# Editing an antibody Fv against a Pseudomonas DUF3077 protein

The target was a DUF3077 domain-containing protein from Pseudomonas, possibly a single domain of it. Its site was almost entirely helical and mixed hydrophobic with charged side chains.

Target sequence: MNNHDKAVHMIETEIATIPTTQFPVMAGSVCRMAVFLAHRLDAIVSTERDEYLKRIRALEMTRYVELLKGEAA

Starting Fv: VH: EVQLVQSGAEVKKPGESLKISCKGSGYSSTNDWFGWVRQMPGKGLEWMGDIILFDSYAYYSEKFKVQVTISADKSISTAYLQWSSLKASDTAMYYCARLVRTRRGIILYWGQGTLVTVSS VL: DIVMTQTPLSLSVTPGQPASISCRSSQSDVYSDGNSLLHWYLQKPGQSPQLLIYEVSNRFEGVPDRFSGSGSGTDFTLKISRVEAEDVGVYYCMQLYGGDITFGQGTKVEIK

Co-folded model of the target and the binder:
């Protein structure tokens, strides 16, 4: 498995935790670190980085709001 | 009670730098999200971007991402909006907003606004 | 990008008459509970925006019962059963979903 495929696998594994986490902000931070590291190591290109950051934000914010709704109940 | 207190009005000249602040207070059970909203004179509301204090990573709308910097100091529950070089077109009211849980649901609390006037 | 389109953009109402404001979202965005973070704000002249309706249909504390919200999916409506002089201002819908925060253009409500 080349470095790109290893980076994608790691990033996707971390992203997959966001929809069910009790700690969406922390999970988002971990995902961002993985993406930035992969980009810094040239394992992904800038367009891939930017697409991941958009996905992470969407998932993090959606989960953040879900937990806030549960606390309001 | 959740509250947002913004720094005072500013009168500036083109080319000057500026940093305005928004301090949150009151009880919160989660990490704080702070958003910035611009309202140009006689115009509608525009979301500029936001920040979650936990990791201080700012998100920007495409329109604003090169025009301003959003930052935070989580030790004092404060978000900042700053310009390195103001333009006359930056004249506007700037609101901060905080996404919070209440007993009745999720709302945005708004600060009182900071009027920024940029003129030669 | 999510686009929120309000209609009408301007409304002139005789006191005591009803008013209706429509907000259409370019995407149907709902959370796991089936609900939307679709809010309505009123900005009275010279004031900051104030919350009227949160999560589509819930009146905020102190908001008169002449204000009601409804809708689902992409189509949402704010109704004022009897417009009073204090209701003058600009009404905004706002949606938050997946990190997208979008305001409608605003609807200016005036008294005839």
């Amino acid at each position: 498995m080349n470095n790109h495929d290893k980076a994608v696998h790691m990033i996707e594994t971390e992203i997959a935790t966001i929809p069910t986490t009790q700690f969406p902000v922390m999970a988002g931070s971990v995902c961002r670190m993985a993406v930035f590291l992969a980009h810094r190591l040239d394992a992904i290109v800038s367009t891939e980085r930017d697409e991941y950051l958009k996905r992470i934000r969407a998932l993090e914010m959606t989960r953040y709001v879900e937990l806030l709704k549960g606390e309001a109940a | 009670e959740v509250q947002l207190v913004q720094s005072g009005a500013e009168v500036k000249k083109p080319g000057e730098s500026l940093k305005i602040s928004c301090k949150g207070s009151g009880y919160s059970s989660t990490n704080d999200w702070f958003g910035w909203v611009r309202q140009m004179p006689g115009k509608g509301l525009e979301w500029m971007g936001d920040i979650i204090l936990f990791d201080s990573y700012a998100y920007y709308s495409e329109k604003f991402k090169v025009q301003v910097t959003i930052s935070a100091d989580k030790s004092i529950s404060t978000a900042y909006l700053q310009w390195s070089s103001l333009k006359a077109s930056d004249t506007a009211m700037y609101y901060c907003a905080r996404l919070v849980r209440t007993r009745r649901g999720i709302i945005l609390y708004w600060g009182q606004g900071t009027l920024v006037t940029v003129s030669s | 990008d999510i686009v929120m389109t309000q209609t009408p953009l301007s409304l002139s109402v005789t006191p005591g008459q009803p008013a209706s404001i429509s907000c259409r979202s370019s995407q149907s965005d709902v959370y796991s509970d089936g609900n939307s973070l679709l809010h309505w704000y009123l900005q009275k002249p010279g004031q900051s925006p104030q919350l009227l309706i949160y999560e589509v249909s819930n009146r905020f504390e102190g908001v008169p019962d002449r204000f009601s919200g409804s809708g689902s999916g992409t189509d949402f409506t704010l109704k004022i059963s009897r417009v009073e002089a204090e209701d003058v201002g600009v009404y905004y819908c706002m949606q938050l979903y997946g990190g997208d925060i979008t305001f409608g253009q605003g609807t200016k409500v005036e008294i005839k």

All structures and outcomes here were predicted computationally, and none was measured. Numbering runs sequentially along each chain, without an antibody scheme. The parent sequence means the best design at that point.

## Mutant 1

With heavy-chain Asp50 to Glu, Phe54 to Tyr and Asp55 to Lys, all in CDR-H2, the modelled interface deteriorated. The aspartates had formed salt bridges with target Arg57 and Arg32, respectively, while Phe54 covered target Val25 and Met26. No reliable pose emerged, but lysine facing arginine plausibly caused repulsion.

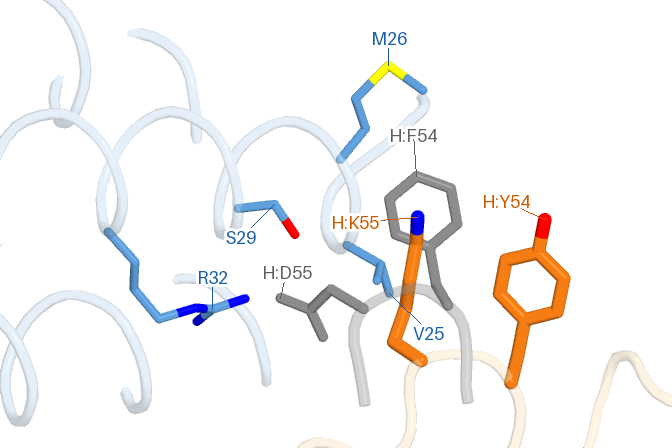
Heavy-chain Asp55 to Lys and Phe54 to Tyr, with old side chains gray, new ones orange, and target Val25, Met26, Ser29 and Arg32 blue. The close-ups each come from a single predicted structure, whose polar contacts are dashed; the text counts only contacts that most of the models share.

## Mutant 2

Heavy-chain Asp32 to Val, Trp33 to Val and Tyr59 to Asp made the modelled interface deteriorate. Asp32 had grazed target Tyr64, Trp33 had rested on target Met61, and Tyr59 had hydrogen-bonded to target Arg32 while lying against Arg57. The mutant could not be placed confidently, perhaps because two large aromatic surfaces were gone.

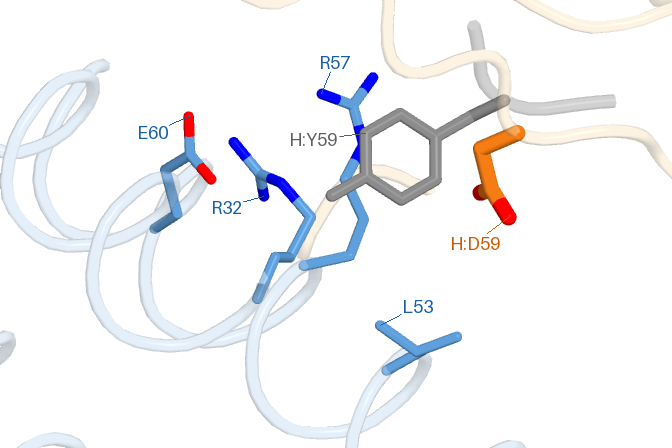
Heavy-chain Tyr59 to Asp, with target Arg32 and Arg57.

## Mutant 3

After light-chain Gly99 to Phe and Ile101 to Tyr in CDR-L3, the modelled interface deteriorated. The Gly99 backbone had hydrogen-bonded to target Arg57, which Ile101 only brushed. Bulky rings may have crowded this spot, though there was no dependable pose to check.

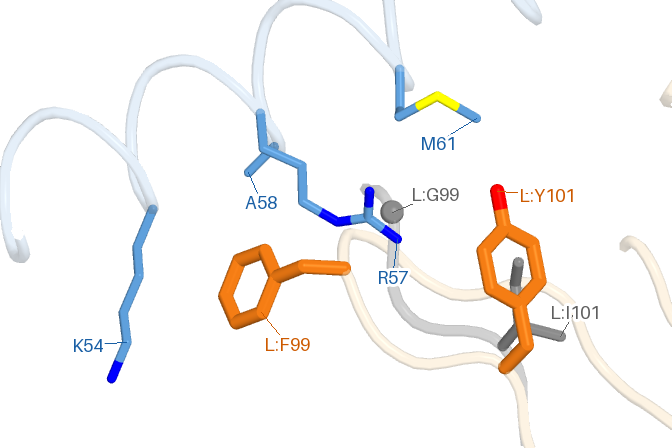
Light-chain Gly99 to Phe and Ile101 to Tyr, with target Arg57 and Met61.

## Mutant 4

Heavy-chain Trp33 to Met came with Ile106 to Asp, and the modelled interface deteriorated sharply. Trp33 had met target Met61, and Ile106 in CDR-H3 had nestled against target Val65, Leu68 and Lys69. Burying a carboxylate there would probably be costly, but the pose was uncertain and neither edit was isolated.

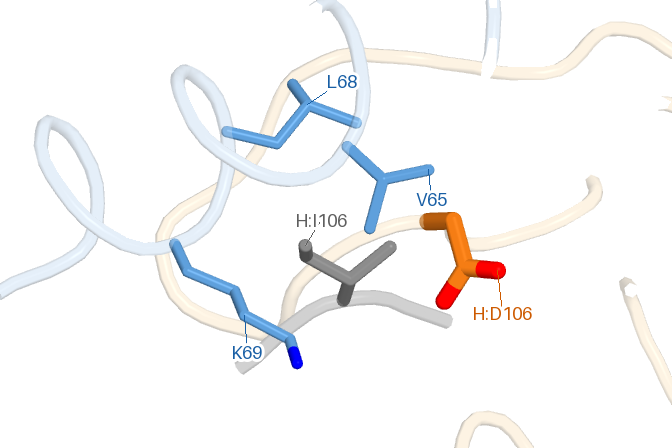
Heavy-chain Ile106 to Asp, with target Val65, Leu68 and Lys69.

## Mutant 5

Heavy-chain Asp32 to Ile, Trp33 to Met and Phe54 to Leu brought a large deterioration of the modelled interface, leaving no trustworthy pose. All the replacements were hydrophobic, suggesting that hydrophobicity alone could not substitute for the rings against target Met61, Val25 and Met26. Losing the aspartate near target Tyr64 may also have mattered.

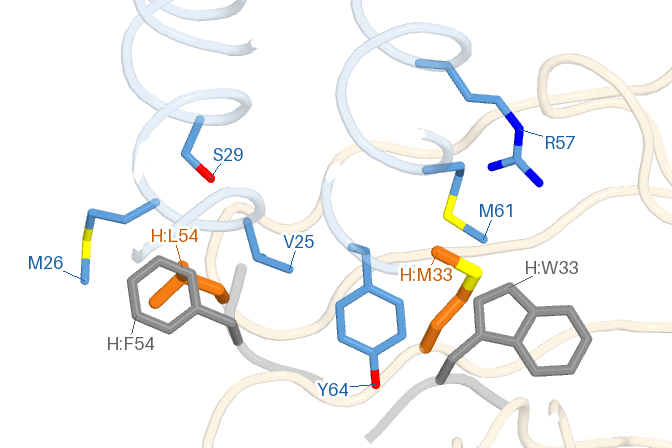
Heavy-chain Phe54 to Leu and Trp33 to Met, with target Val25, Met26 and Met61.

## Mutant 6

With heavy-chain Asn31 to Thr and Ile106 to Val, the modelled interface improved. Thr31 in CDR-H1 kept the backbone hydrogen bond to target Tyr64 and added contact with target Val25, possibly through its methyl group. Val106 held target Leu68 and Lys69 but released Val65, while heavy-chain Trp33 gained packing against target Tyr64. Both edits entered the parent sequence.

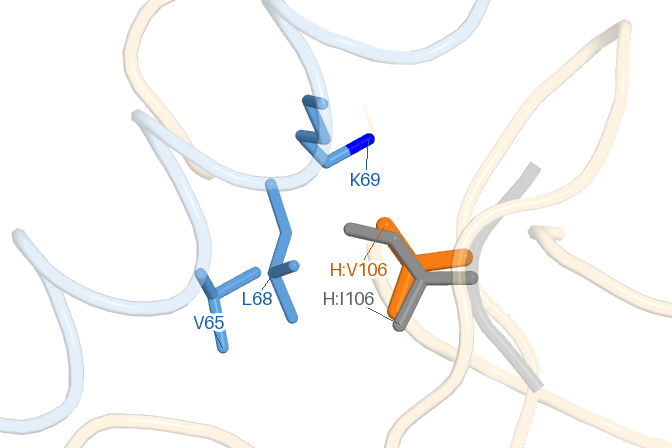
Heavy-chain Ile106 to Val, with target Val65, Leu68 and Lys69.

## Mutant 7

Heavy-chain Asp32 to Ser and Leu99 to Thr made the modelled interface deteriorate greatly. Position 32 stayed marginal, but Thr99 only skimmed target Tyr64, where the larger, nonpolar leucine had packed. Elsewhere, heavy-chain Ile52, heavy-chain Tyr59 and light-chain Tyr31 lost interactions with target Val25, Arg32 and Lys69, respectively, suggesting wider loosening.

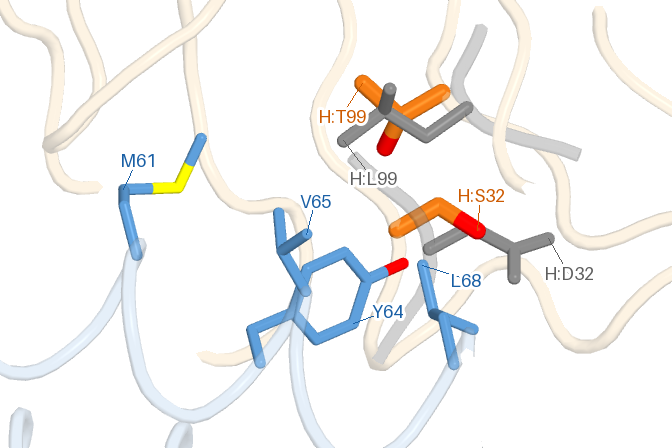
Heavy-chain Leu99 to Thr and Asp32 to Ser, with target Tyr64 and Leu68.

## Mutant 8

Heavy-chain Leu99 to Val was combined with light-chain Tyr31 to Ile and Asn35 to Gln, and the modelled interface deteriorated. Val99 scarcely reached target Tyr64, Ile31 lost the tyrosine's packing across target Thr62, Val65 and Lys69, and position 35 remained peripheral. The smaller side chains probably covered this helix less well, although heavy-chain Val106 gained contact with target Val65.

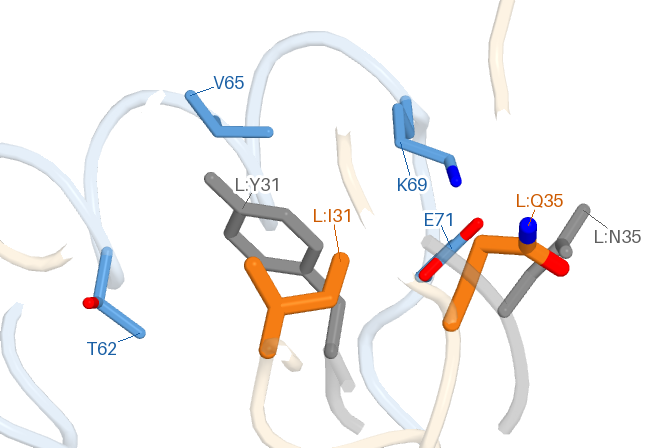
Light-chain Tyr31 to Ile and Asn35 to Gln, with target Thr62, Val65 and Lys69.

## Mutant 9

Following heavy-chain Trp33 to Phe and Tyr57 to Asp, the modelled interface deteriorated. Phe33 still lay against target Met61 and Tyr64, but heavy-chain positions 31 and 33 lost their backbone hydrogen bonds to that tyrosine. Asp57 traded packing against target Arg32 and Phe36 for a salt bridge to the arginine, which apparently did not offset the losses.

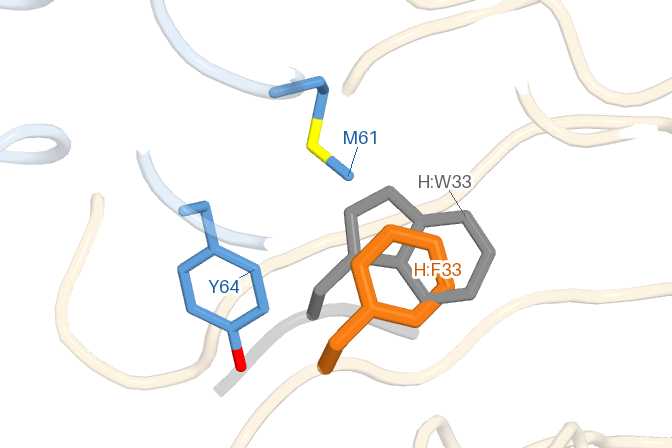
Heavy-chain Trp33 to Phe, with target Met61 and Tyr64.

## Mutant 10

Heavy-chain Phe34 to Ile and Phe54 to Tyr, with light-chain Gly98 to Glu, improved the modelled interface. Position 34 had no consistent target contact, and Tyr54 preserved the ring's contacts with target Val25, Met26 and Ser29. Glu98 settled against target Ala58, and light-chain Asp100 gained a salt bridge to target Arg57. These gains may have outweighed contacts lost by heavy-chain Thr31 and Trp33. All three edits were carried forward.

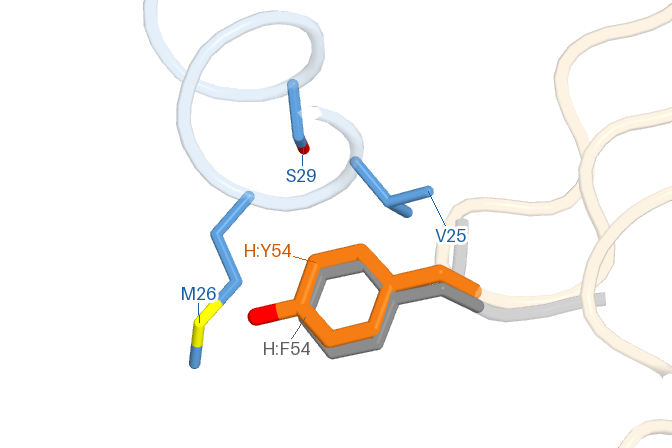
Heavy-chain Phe54 to Tyr, with target Val25, Met26 and Ser29.

## Mutant 11

After light-chain Asp33 to Asn and Leu37 to Val in CDR-L1, the modelled interface improved. Asn33 exchanged a salt bridge with target Lys69 for a hydrogen bond to the target Glu66 backbone, and Val37 stayed against target Val65. The pose shifted: heavy-chain Thr31 and Trp33 reached target Val25, and Trp33 also met target Glu60. Packing against target Lys69 fell away, as did that of heavy-chain Leu99 against target Tyr64. The benefit may have come from this repositioning, and both edits were kept.

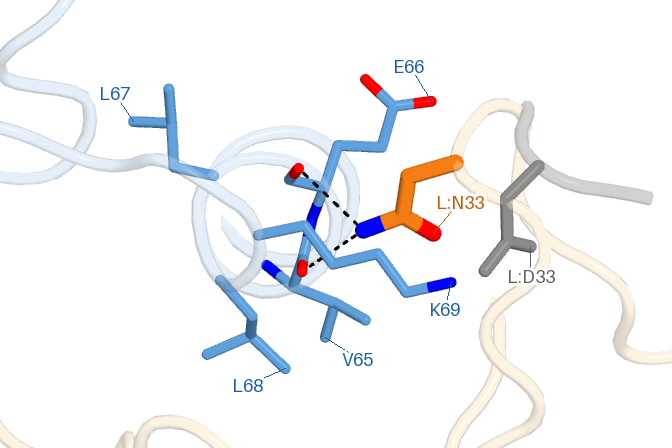
Light-chain Asp33 to Asn, with target Glu66 and Lys69.

## Mutant 12

With heavy-chain Trp33 to Asp and Tyr54 to Phe, the modelled interface deteriorated severely, and no credible pose remained. Trp33 had spanned target Val25, Glu60, Met61 and Tyr64. Since Phe54 had served in earlier parent sequences, the likelier cause was a small acid facing nonpolar surface and a glutamate.

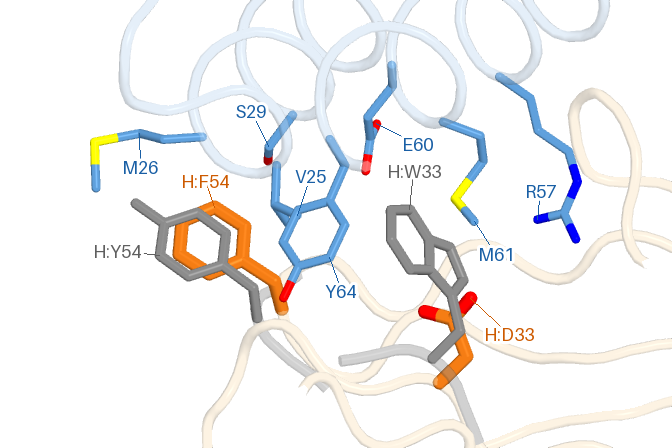
Heavy-chain Tyr54 to Phe and Trp33 to Asp, with target Val25, Glu60, Met61 and Tyr64.

## Mutant 13

Heavy-chain Arg101 to Phe and light-chain Glu98 to Arg caused the modelled interface to deteriorate. Phe101 lay against target Met61, Tyr64 and Val65 but lacked the arginine's hydrogen bonds to that tyrosine. It may also have displaced heavy-chain Val106 and light-chain Tyr31, which both lost target Val65. Position 98 stayed at the margin.

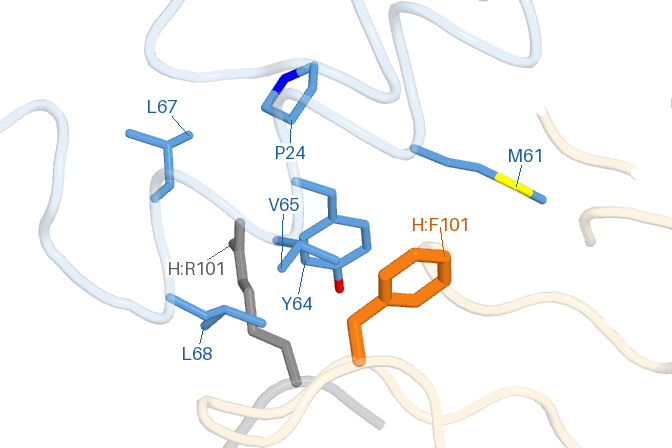
Heavy-chain Arg101 to Phe, with target Met61, Tyr64 and Val65.

## Mutant 14

Light-chain Asn35 to Ser and Glu98 to Gln left the modelled interface essentially unchanged. Both positions made only glancing contact before and after, which probably explained the tolerance. The parent sequence was retained.

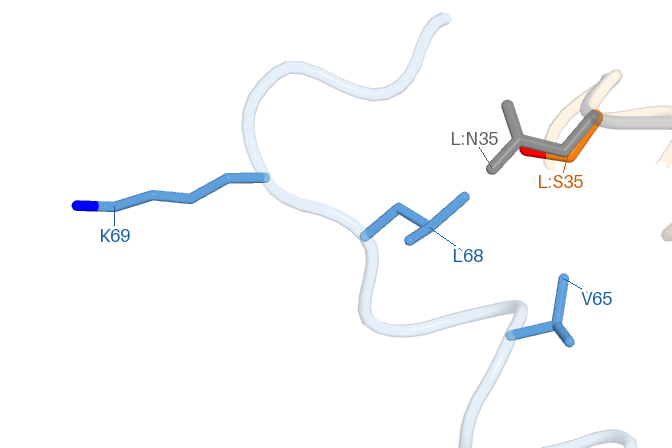
Light-chain Asn35 to Ser, with target Val65, Leu68 and Lys69.

## Mutant 15

With heavy-chain Val100 to Pro and light-chain Asn33 to Asp, the modelled interface held roughly steady. Position 100 remained peripheral, while Asp33 recovered the salt bridge to target Lys69 and gave up the bond to target Glu66. A hydrogen bond to target Tyr64 passed from heavy-chain Asp32 to the heavy-chain Leu99 backbone. The exchanges seemingly balanced, and neither edit was kept.

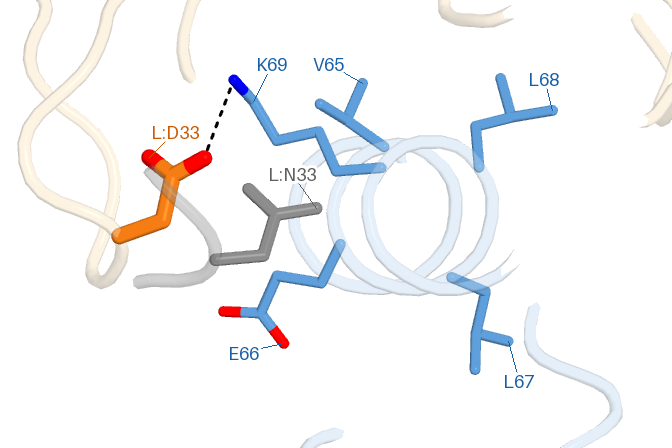
Light-chain Asn33 to Asp, with target Glu66 and Lys69.

## Mutant 16

Heavy-chain Tyr57 to Val came with light-chain Ser32 to Tyr and Glu98 to Ile, and the modelled interface deteriorated steeply. Val57 kept target Arg32 and Phe36 but no longer reached Leu53, and position 98 remained marginal. Light-chain positions 32 and 33 both lost hydrogen bonds to target Glu66, perhaps because tyrosine could not fit where serine had.

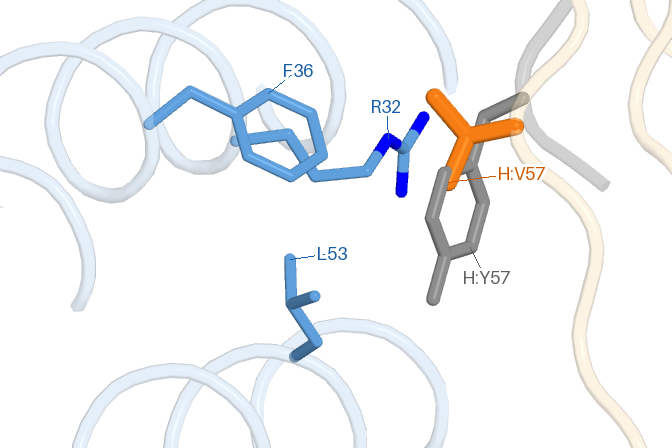
Heavy-chain Tyr57 to Val, with target Arg32, Phe36 and Leu53.

## The resulting design and what the predictions favor

Mutant 11 was the best overall, with a confidently modelled interface greatly improved over the start. It carried heavy-chain Thr31, Ile34, Tyr54 and Val106, and light-chain Asn33, Val37 and Glu98.

Final Fv: VH: EVQLVQSGAEVKKPGESLKISCKGSGYSSTTDWIGWVRQMPGKGLEWMGDIILYDSYAYYSEKFKVQVTISADKSISTAYLQWSSLKASDTAMYYCARLVRTRRGVILYWGQGTLVTVSS VL: DIVMTQTPLSLSVTPGQPASISCRSSQSDVYSNGNSVLHWYLQKPGQSPQLLIYEVSNRFEGVPDRFSGSGSGTDFTLKISRVEAEDVGVYYCMQLYEGDITFGQGTKVEIK

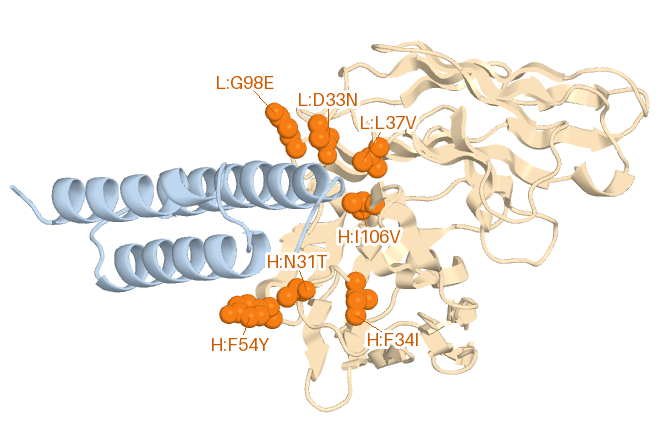
The final complex, with the target pale blue, the binder pale orange and side chains differing from the start as orange spheres.

Edits always came in groups, so preferences at single positions are inferences. The predictions favor broad aromatic coverage: heavy-chain Trp33 across target Val25, Met61 and Tyr64, heavy-chain Tyr54 or Phe54 over target Val25 and Met26, heavy-chain Tyr57 against target Phe36 and Leu53, heavy-chain Tyr59 against target Arg57, and light-chain Tyr31 along target Thr62 and Val65.

Around these rings, they favor heavy-chain Asp50 and Asp55 opposite target Arg57 and Arg32, heavy-chain Arg101 hydrogen-bonding to target Tyr64, and small polar residues at light-chain 32 and 33 near target Glu66. Valine suits heavy-chain 106 and light-chain 37 beside target Val65.

The predictions argue against shrinking the aromatics or heavy-chain Leu99, placing acids on the hydrophobic patch, facing target Arg32 with positive charge, or adding bulk around light-chain Gly99.